Side-chain replacements in a minibinder against a GyrI-like protein

The target is a GyrI-like small molecule binding domain-containing protein from Clostridium. The site in question combines strands, helices and loops, and presents a mixture of hydrophobic, polar and charged side chains to a three-helix minibinder of 66 residues.

Target sequence: MRSINVYKEIVFSNLIKISLNGCKDDIIPEVKSFYSCLKEKGIDTYPQIATNKMVKSVNDVSVEESEIYVVSSEDGLKKVEGLYKTYEELMWENVVMLEYNGVLLEFQNAVKELKQYIEKNNMKTISGFYTYIPHEIKGSDIFSRKIDMNCFVKIEQE

Starting binder sequence: MSNEEKAQNAVRLFDLLLQAADDYEATSSRRNRKGIKEEMQWIIRQLEGLGVTKKEALDVVDKHLQ

Co-folded model of the target and the binder:
């Protein structure tokens, strides 16, 4: 199940952000540390918003730039004060969004449909693509279970 | 690795894999293509560690590039 919609704005409240830059093996421990820190403070790690970008290889070593936002509460922001960047409110204007319910392995096919929609409608993207994961994915086989995920991108207003 | 960590990591790895595939298609340099291919192979090995077969990962790439 999938749909593509255009929104004048989408708004998230009480975001906790980590920005990561490093070699591929260096990113995973930092992400785990981030989640562990939040969980130790009693902060739920869902919903999440993430964007990941591979930066050109340097000496046969890939560098990744990643941003992860956790949607939390006012209390969550207080608990991480000074540790992570926080936003009381963050607004994305002029967004094209894929809303997806299906198996994880087919998600990228849906994202391709979003990209084709953007091209067909002569839209110009002005951000990376963000993946929104509203709920923890439960169960023993995350690849065969239906999941809810969104993919969105800012577009230039015209 | 918890299911939460596996799902998040799979999303990340697929994002990176498909970006590398796009770069591979866009690059004419044999040296740069070799580096990108090695990068894709590494990403696929990480996905195999999460339970995604190589065939499944390559099928995702193929559908993306169609």
């Amino acid at each position: 199940m999938r749909s593509i919609n255009v929104y004048k704005e989408i708004v998230f409240s009480n975001l906790i952000k980590i920005s990561l830059n490093g070699c591929k093996d260096d990113i995973i421990p930092e992400v785990k540390s981030f989640y562990s820190c939040l969980k130790e403070k009693g902060i739920d790690t869902y919903p999440q918003i993430a964007t990941n970008k591979m930066v050109k290889s340097v000496n046969d070593v890939s560098v990744e730039e990643s941003e992860i936002y956790v949607v939390s509460s006012e209390d969550g922001l207080k608990k991480v004060e000074g540790l992570y960047k926080t936003y009381e409110e963050l607004m994305w204007e002029n967004v094209v969004m894929l809303e997806y319910n299906g198996v994880l392995l087919e998600f990228q096919n849906a994202v391709k449909e979003l990209k084709q929609y953007i091209e067909k409608n002569n839209m110009k993207t002005i951000s990376g693509f963000y993946t929104y994961i509203p709920h923890e994915i439960k169960g023993s086989d995350i690849f065969s279970r239906k999941i809810d995920m969104n993919c969105f991108v800012k577009i230039e207003q015209e | 690795m918890s299911n939460e960590e596996k799902a998040q990591n799979a999303v990340r790895l697929f994002d990176l894999l498909l970006q590398a595939a796009d770069d591979y298609e866009a690059t004419s340099s044999r040296r740069n293509r070799k580096g990108i291919k090695e990068e894709m192979q590494w990403i696929i090995r990480q996905l195999e560690g999460l339970g995604v077969t190589k065939k499944e990962a390559l099928d995702v790439v193929d559908k993306h590039l169609q």

Nothing here is measured in the laboratory: structures and binding effects alike are computational predictions. Each mutant makes one replacement in the binder and is compared with the baseline, the best design up to that point.

Mutant 1. L16A shortens a leucine in the binder's first helix that rests against target Asn52, Lys53, Met54 and Glu64. The replacement is predicted to be harmless, and the starting design remains the baseline. Ala16 only grazes target Lys24, so the leucine's contacts appear to be dispensable.

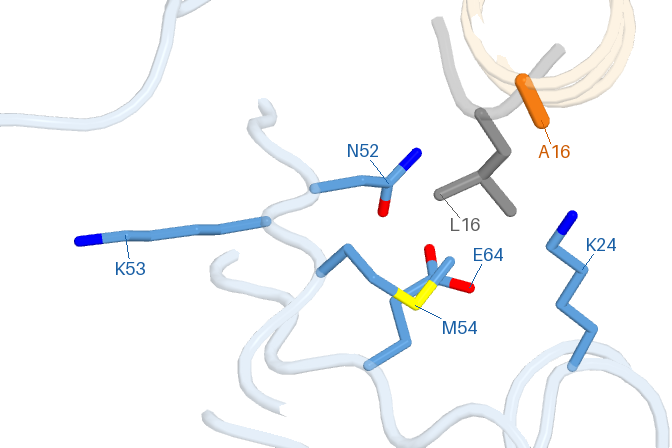
L16A with target Lys24, Asn52, Lys53, Met54 and Glu64, showing the old side chain in gray, the new one in orange and target residues in blue. Each close-up shows one of several predicted models, with close polar atoms joined by dashes; a bond that most other predictions lack is treated as absent in the text.

Mutant 2. Q66R changes the binder's C-terminal residue, whose backbone hydrogen-bonds to target Lys112. It is predicted to be helpful, and Arg66 enters the baseline. The arginine has no persistent contact with the target, while far away the backbone of binder Glu4 gains a hydrogen bond to target Tyr46. The local contacts do not explain the gain.

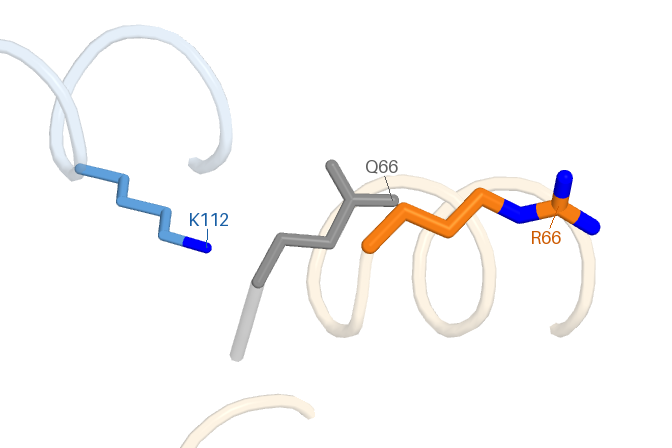
Q66R shown with target Lys112.

Mutant 3. V52T puts a hydroxyl in place of a methyl on a binder loop valine that touches target Leu105 and Phe143. The effect is predicted to be neutral, so the valine stays. Thr52 retains only the Phe143 contact, but its similar branched shape probably fills the space well enough.

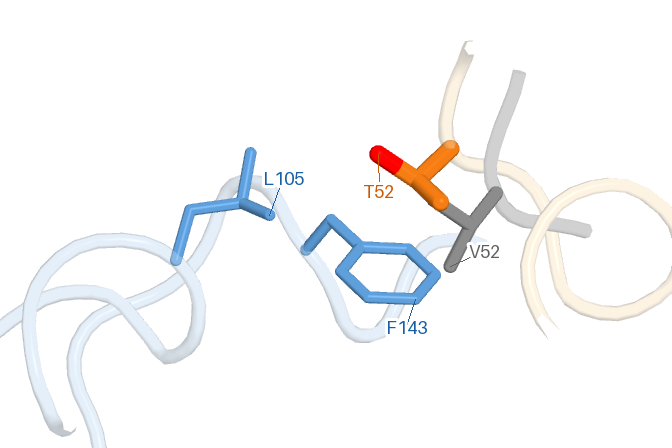
V52T beside target Leu105 and Phe143.

Mutant 4. L50K brings a positive charge to the binder's second helix, where leucine lies against target Phe143. It is predicted to be strongly deleterious and is dropped. The mutant cannot be placed on the target with confidence, so its contacts are unknown. Burying a charge beside an aromatic ring may be too costly, or the lysine may disturb the binder's own fold.

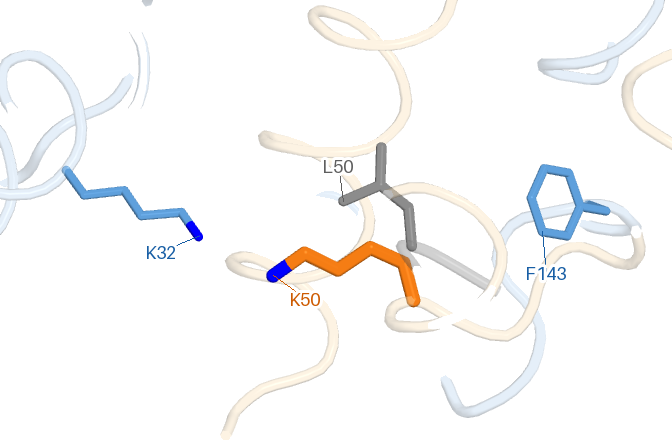
L50K with target Lys32 and Phe143.

Mutant 5. H64S replaces a third-helix histidine whose backbone hydrogen-bonds to target Lys112. This is predicted to be harmful, and the baseline keeps histidine. Ser64 makes the same backbone bond, leaving no local explanation. At the other end of the interface, binder Asn3 and Glu4 lose hydrogen bonds to target Ile137 and Tyr46, which may reflect a shift in how the binder sits.

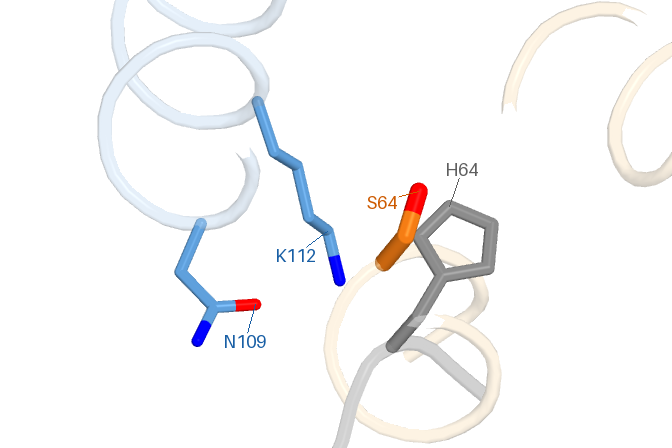
H64S near target Asn109 and Lys112.

Mutant 6. D15N turns an acid into an amide in the first helix, where the baseline's aspartate only brushes target Asn52, Gln108 and Lys115. The replacement is predicted to be highly beneficial and is carried forward. Asn15 hydrogen-bonds to target Asn52 and Gln108, and the backbone of binder Arg12 also gains a bond to that asparagine. An amide can both donate and accept hydrogen bonds and is easier to remove from water than a carboxylate, which likely suits these uncharged partners.

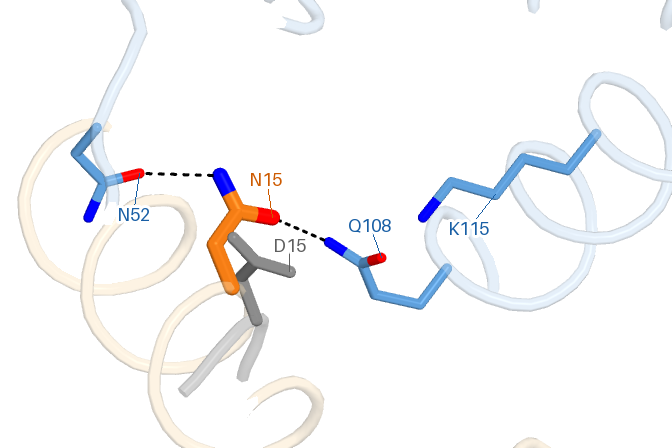
D15N among target Asn52, Gln108 and Lys115.

Mutant 7. E48Q makes an acid-to-amide replacement in the second helix, at a glutamate with no lasting target contact. It is predicted to be neutral and is not adopted. Gln48 also stays clear of the target, presumably leaving its charge state with little to influence.

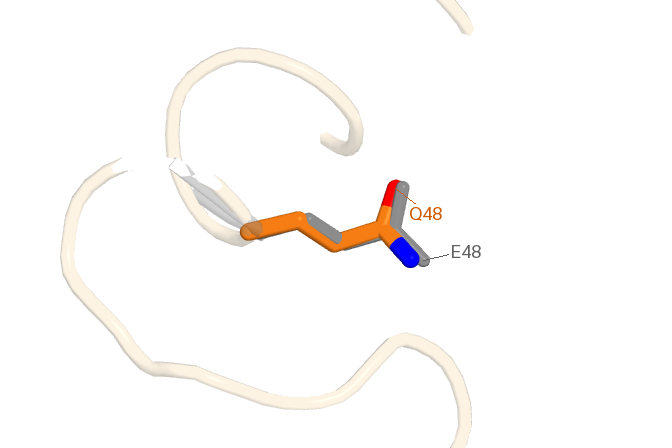
E48Q, with no target residue close enough to be drawn.

Mutant 8. R66Q restores the original terminal residue, at a point where the arginine's backbone now hydrogen-bonds to target Lys112. The reversal is predicted to be harmless, and Arg66 remains in the baseline. Gln66 makes the same bond, which needs no particular side chain. Arginine's earlier advantage thus seems to depend on the rest of the sequence.

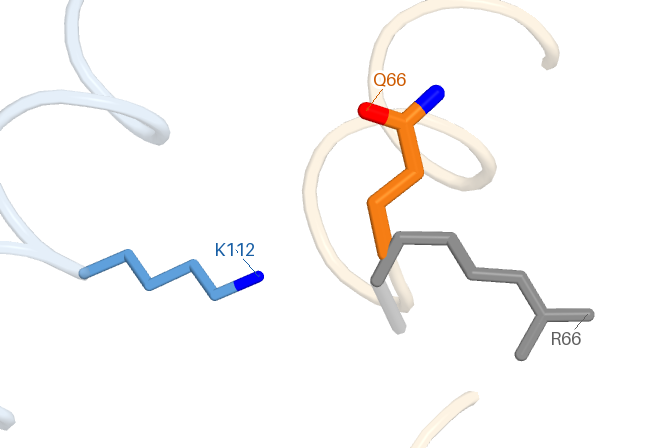
R66Q alongside target Lys112.

Mutant 9. N15S shortens the binder residue that hydrogen-bonds to target Asn52 and Gln108. It is predicted to be very harmful, so asparagine is retained. Ser15 makes only glancing contact with both partners, and binder Arg12 and Gln19 lose hydrogen bonds to target Asn52 and Met54. Serine is polar but probably too short to bridge this gap.

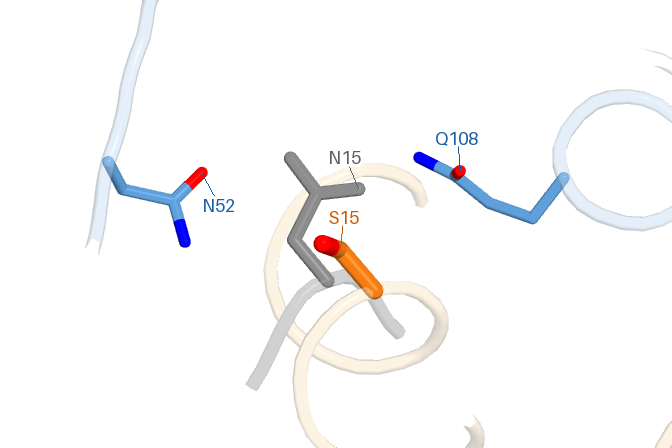
N15S with target Asn52 and Gln108.

Mutant 10. F14H exchanges one aromatic ring for another in the first helix, where phenylalanine nestles against target Leu104, Leu105 and Gln108. The exchange is predicted to be severely deleterious, and the baseline is unchanged. His14 loses the first of these contacts and only skims the other two. A smaller, more polar ring is likely a poor cover for the target's two leucines.

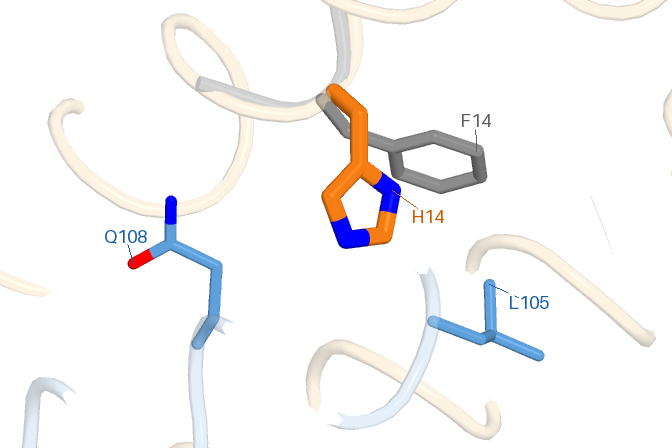
F14H with target Leu105 and Gln108, the old binder superimposed on the new pose.

Mutant 11. L16D places an acid where the binder's leucine now meets target Lys53, Met54 and Glu64. It is predicted to be strongly harmful and is set aside. Asp16 forms a salt bridge with target Lys24, but binder Arg12 ends up near that same positive charge and loses contact with target Ile27. Since alanine is tolerated here, the likely problem is the added negative charge, perhaps because target Glu64 is nearby.

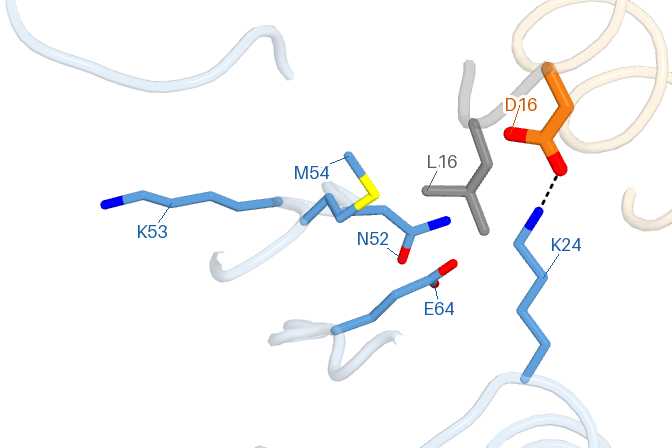
L16D amid target Lys24, Asn52, Lys53, Met54 and Glu64.

Mutant 12. E56Q removes the charge from a third-helix glutamate that leans on target Leu105. The change is predicted to be harmless, and glutamate stays. Gln56 touches the same leucine, suggesting that this contact relies on the side chain's shape more than its charge.

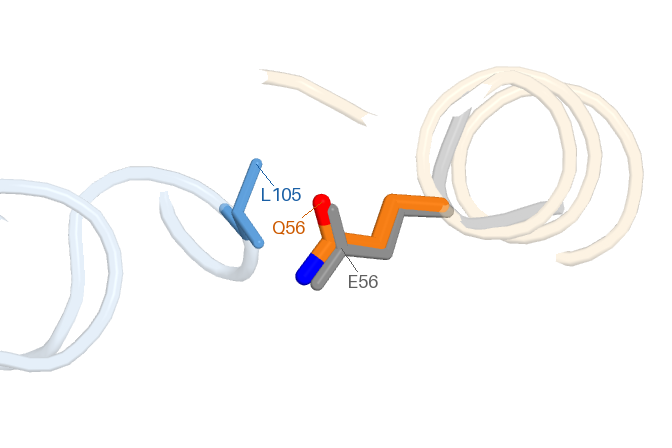
E56Q next to target Leu105.

Mutant 13. N3Q lengthens an asparagine at the start of the first helix that hydrogen-bonds to the backbone of target Ile137 and Gly139 and touches Ile137 and Ile142. This is predicted to be deleterious and is not kept. Gln3 still reaches target Ile142 but bonds to the backbone of Ser140 instead. The extra methylene probably moves the amide out of register with this target loop.

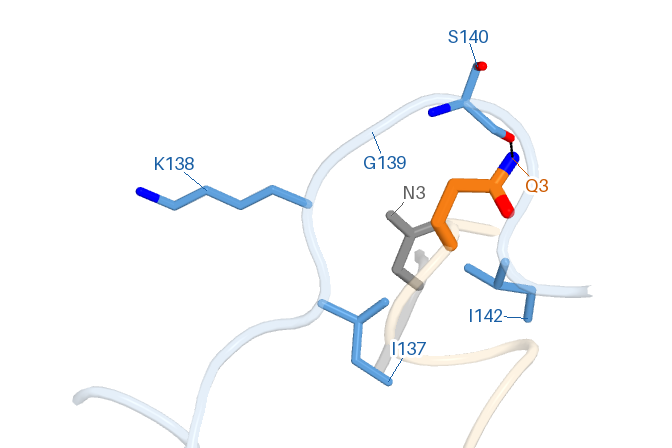
N3Q with target Ile137, Lys138, Gly139, Ser140 and Ile142.

Mutant 14. E4V replaces a first-helix glutamate that touches target Tyr35 and Tyr46, forms a salt bridge with Lys39 and hydrogen-bonds to Thr45. It is predicted to be beneficial, and this mutant becomes the baseline. Val4 settles among target Tyr46, Ile133, Glu136 and Ile137. Hydrophobic packing there, perhaps helped by removing an acid near target Glu136, appears to outweigh the lost polar bonds.

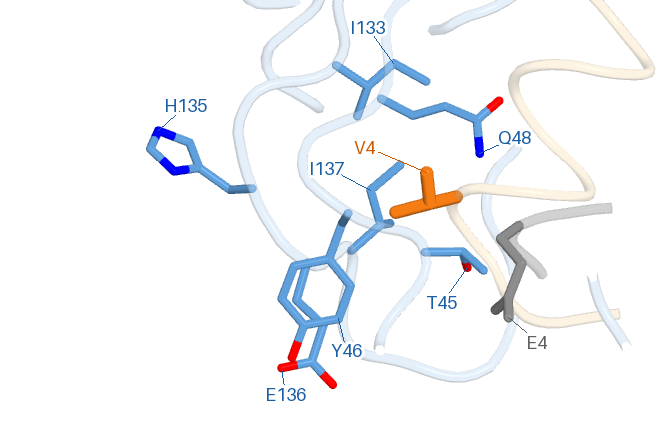
E4V among target Thr45, Tyr46, Gln48, Ile133, His135, Glu136 and Ile137.

Mutant 15. E5V alters the next binder glutamate, which contacts target Tyr35 and Thr45 and hydrogen-bonds to the threonine. The result is predicted to be neutral, leaving Glu5 in place. Val5 touches both target residues without the hydrogen bond, while binder Ser2 gains one to target Thr45 and may compensate.

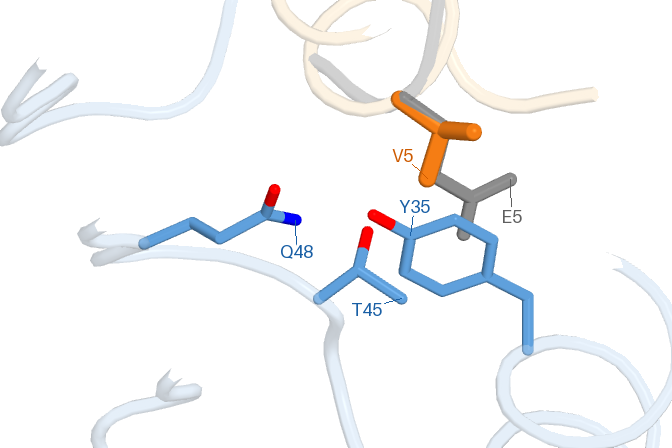
E5V beside target Tyr35, Thr45 and Gln48.

Mutant 16. Q19K introduces a charge at a first-helix glutamine that lies against target Met54 and hydrogen-bonds to its backbone. It is predicted to be harmless but is not carried forward. Lys19 holds no stable contact with the target, which suggests that the glutamine's interactions contribute little.

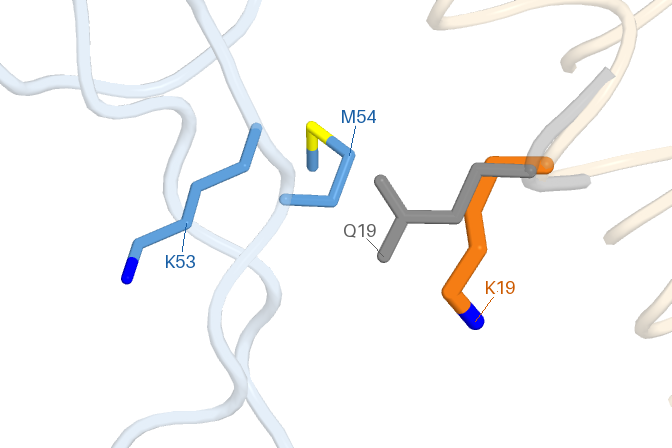
Q19K near target Lys53 and Met54.

Mutant 17. N3H puts a ring in place of the binder amide that bonds to the backbone of target Ile137 and Gly139. The replacement is predicted to be highly deleterious, and asparagine stays. His3 touches target Lys138 and Gly139 and keeps only the Gly139 bond, while binder Val4 loses its contacts with target Ile133 and Ile137. Like glutamine, histidine seems unable to match asparagine's fit, and its bulk may also dislodge the neighboring valine.

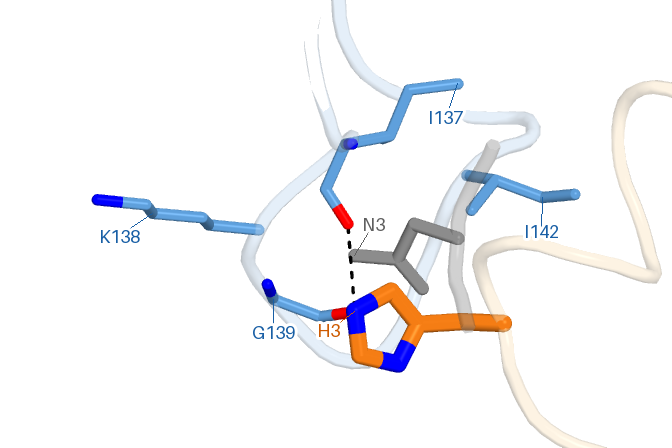
N3H with target Ile137, Lys138, Gly139 and Ile142.

Mutant 18. R12G removes a first-helix side chain that forms a salt bridge with target Glu64, hydrogen-bonds to the backbone of Lys24 and touches Ile27 and Asn52. It is predicted to be harmful, so arginine is kept. Gly12 preserves only the bond from its own backbone to target Asn52. The missing side-chain contacts are a likely cause, and glycine may also loosen the helix.

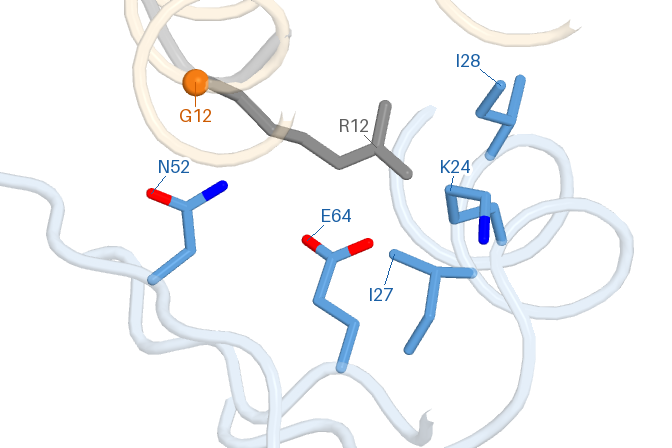
R12G with target Lys24, Ile27, Ile28, Asn52 and Glu64.

Mutant 19. L16R puts a positive charge where the baseline's leucine contacts target Lys24, Met54 and Glu64. This is predicted to be neutral, and leucine remains. Arg16 touches target Met54 and forms a salt bridge with Glu64, a gain possibly offset by hydrogen bonds lost from binder Arg12 and Gln19. Taken with alanine and aspartate, the result suggests a position that tolerates different sizes but disfavors negative charge.

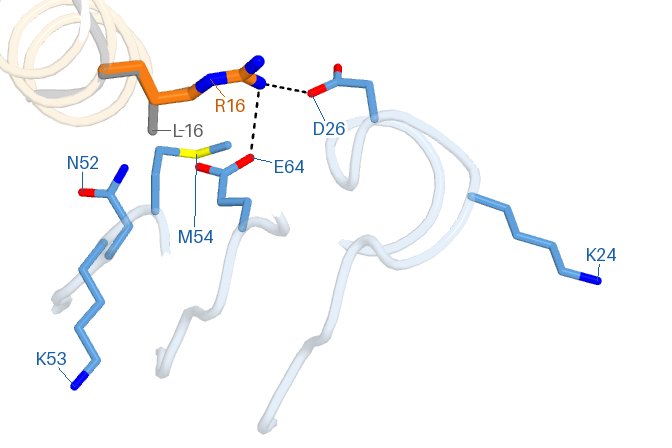
L16R amid target Lys24, Asp26, Asn52, Lys53, Met54 and Glu64.

The best design in the series carries E4V, D15N and Q66R. It is predicted to be far better than the starting design, and its interface is modelled with confidence.

Final binder sequence: MSNVEKAQNAVRLFNLLLQAADDYEATSSRRNRKGIKEEMQWIIRQLEGLGVTKKEALDVVDKHLR

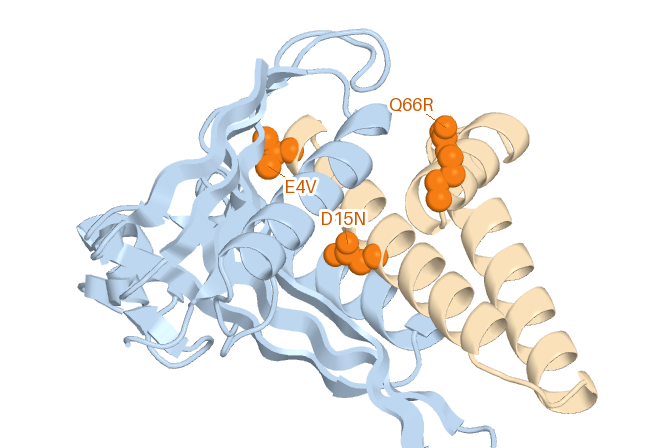
The whole final complex, with the target in pale blue, the binder in pale orange and side chains that differ from the start as orange spheres.

Against this target, the predictions favor an interface carried mainly by the binder's first helix, with two closely fitted asparagines. Binder Asn15 bridges target Asn52 and Gln108, where an acid or a shorter side chain fares much worse. Binder Asn3 meets the target backbone at Ile137 and Gly139, where both larger replacements are disfavored. Between them, binder Arg12 pairs with target Glu64 and is preferred to glycine.

The predictions also favor nonpolar side chains on the target's hydrophobic patches: binder Val4 against target Tyr46, Ile133 and Ile137, binder Phe14 against target Leu104 and Leu105, and binder Leu50 against target Phe143. The charged or more polar alternatives at these positions are best avoided, as is an acid at binder position 16.

Binder positions 5, 19, 48, 52 and 56 tolerate the replacement tried at each. Near the binder's C terminus, histidine is favored over serine at position 64 for unclear reasons, and the predicted benefit of Arg66 is no longer evident once Asn15 is present.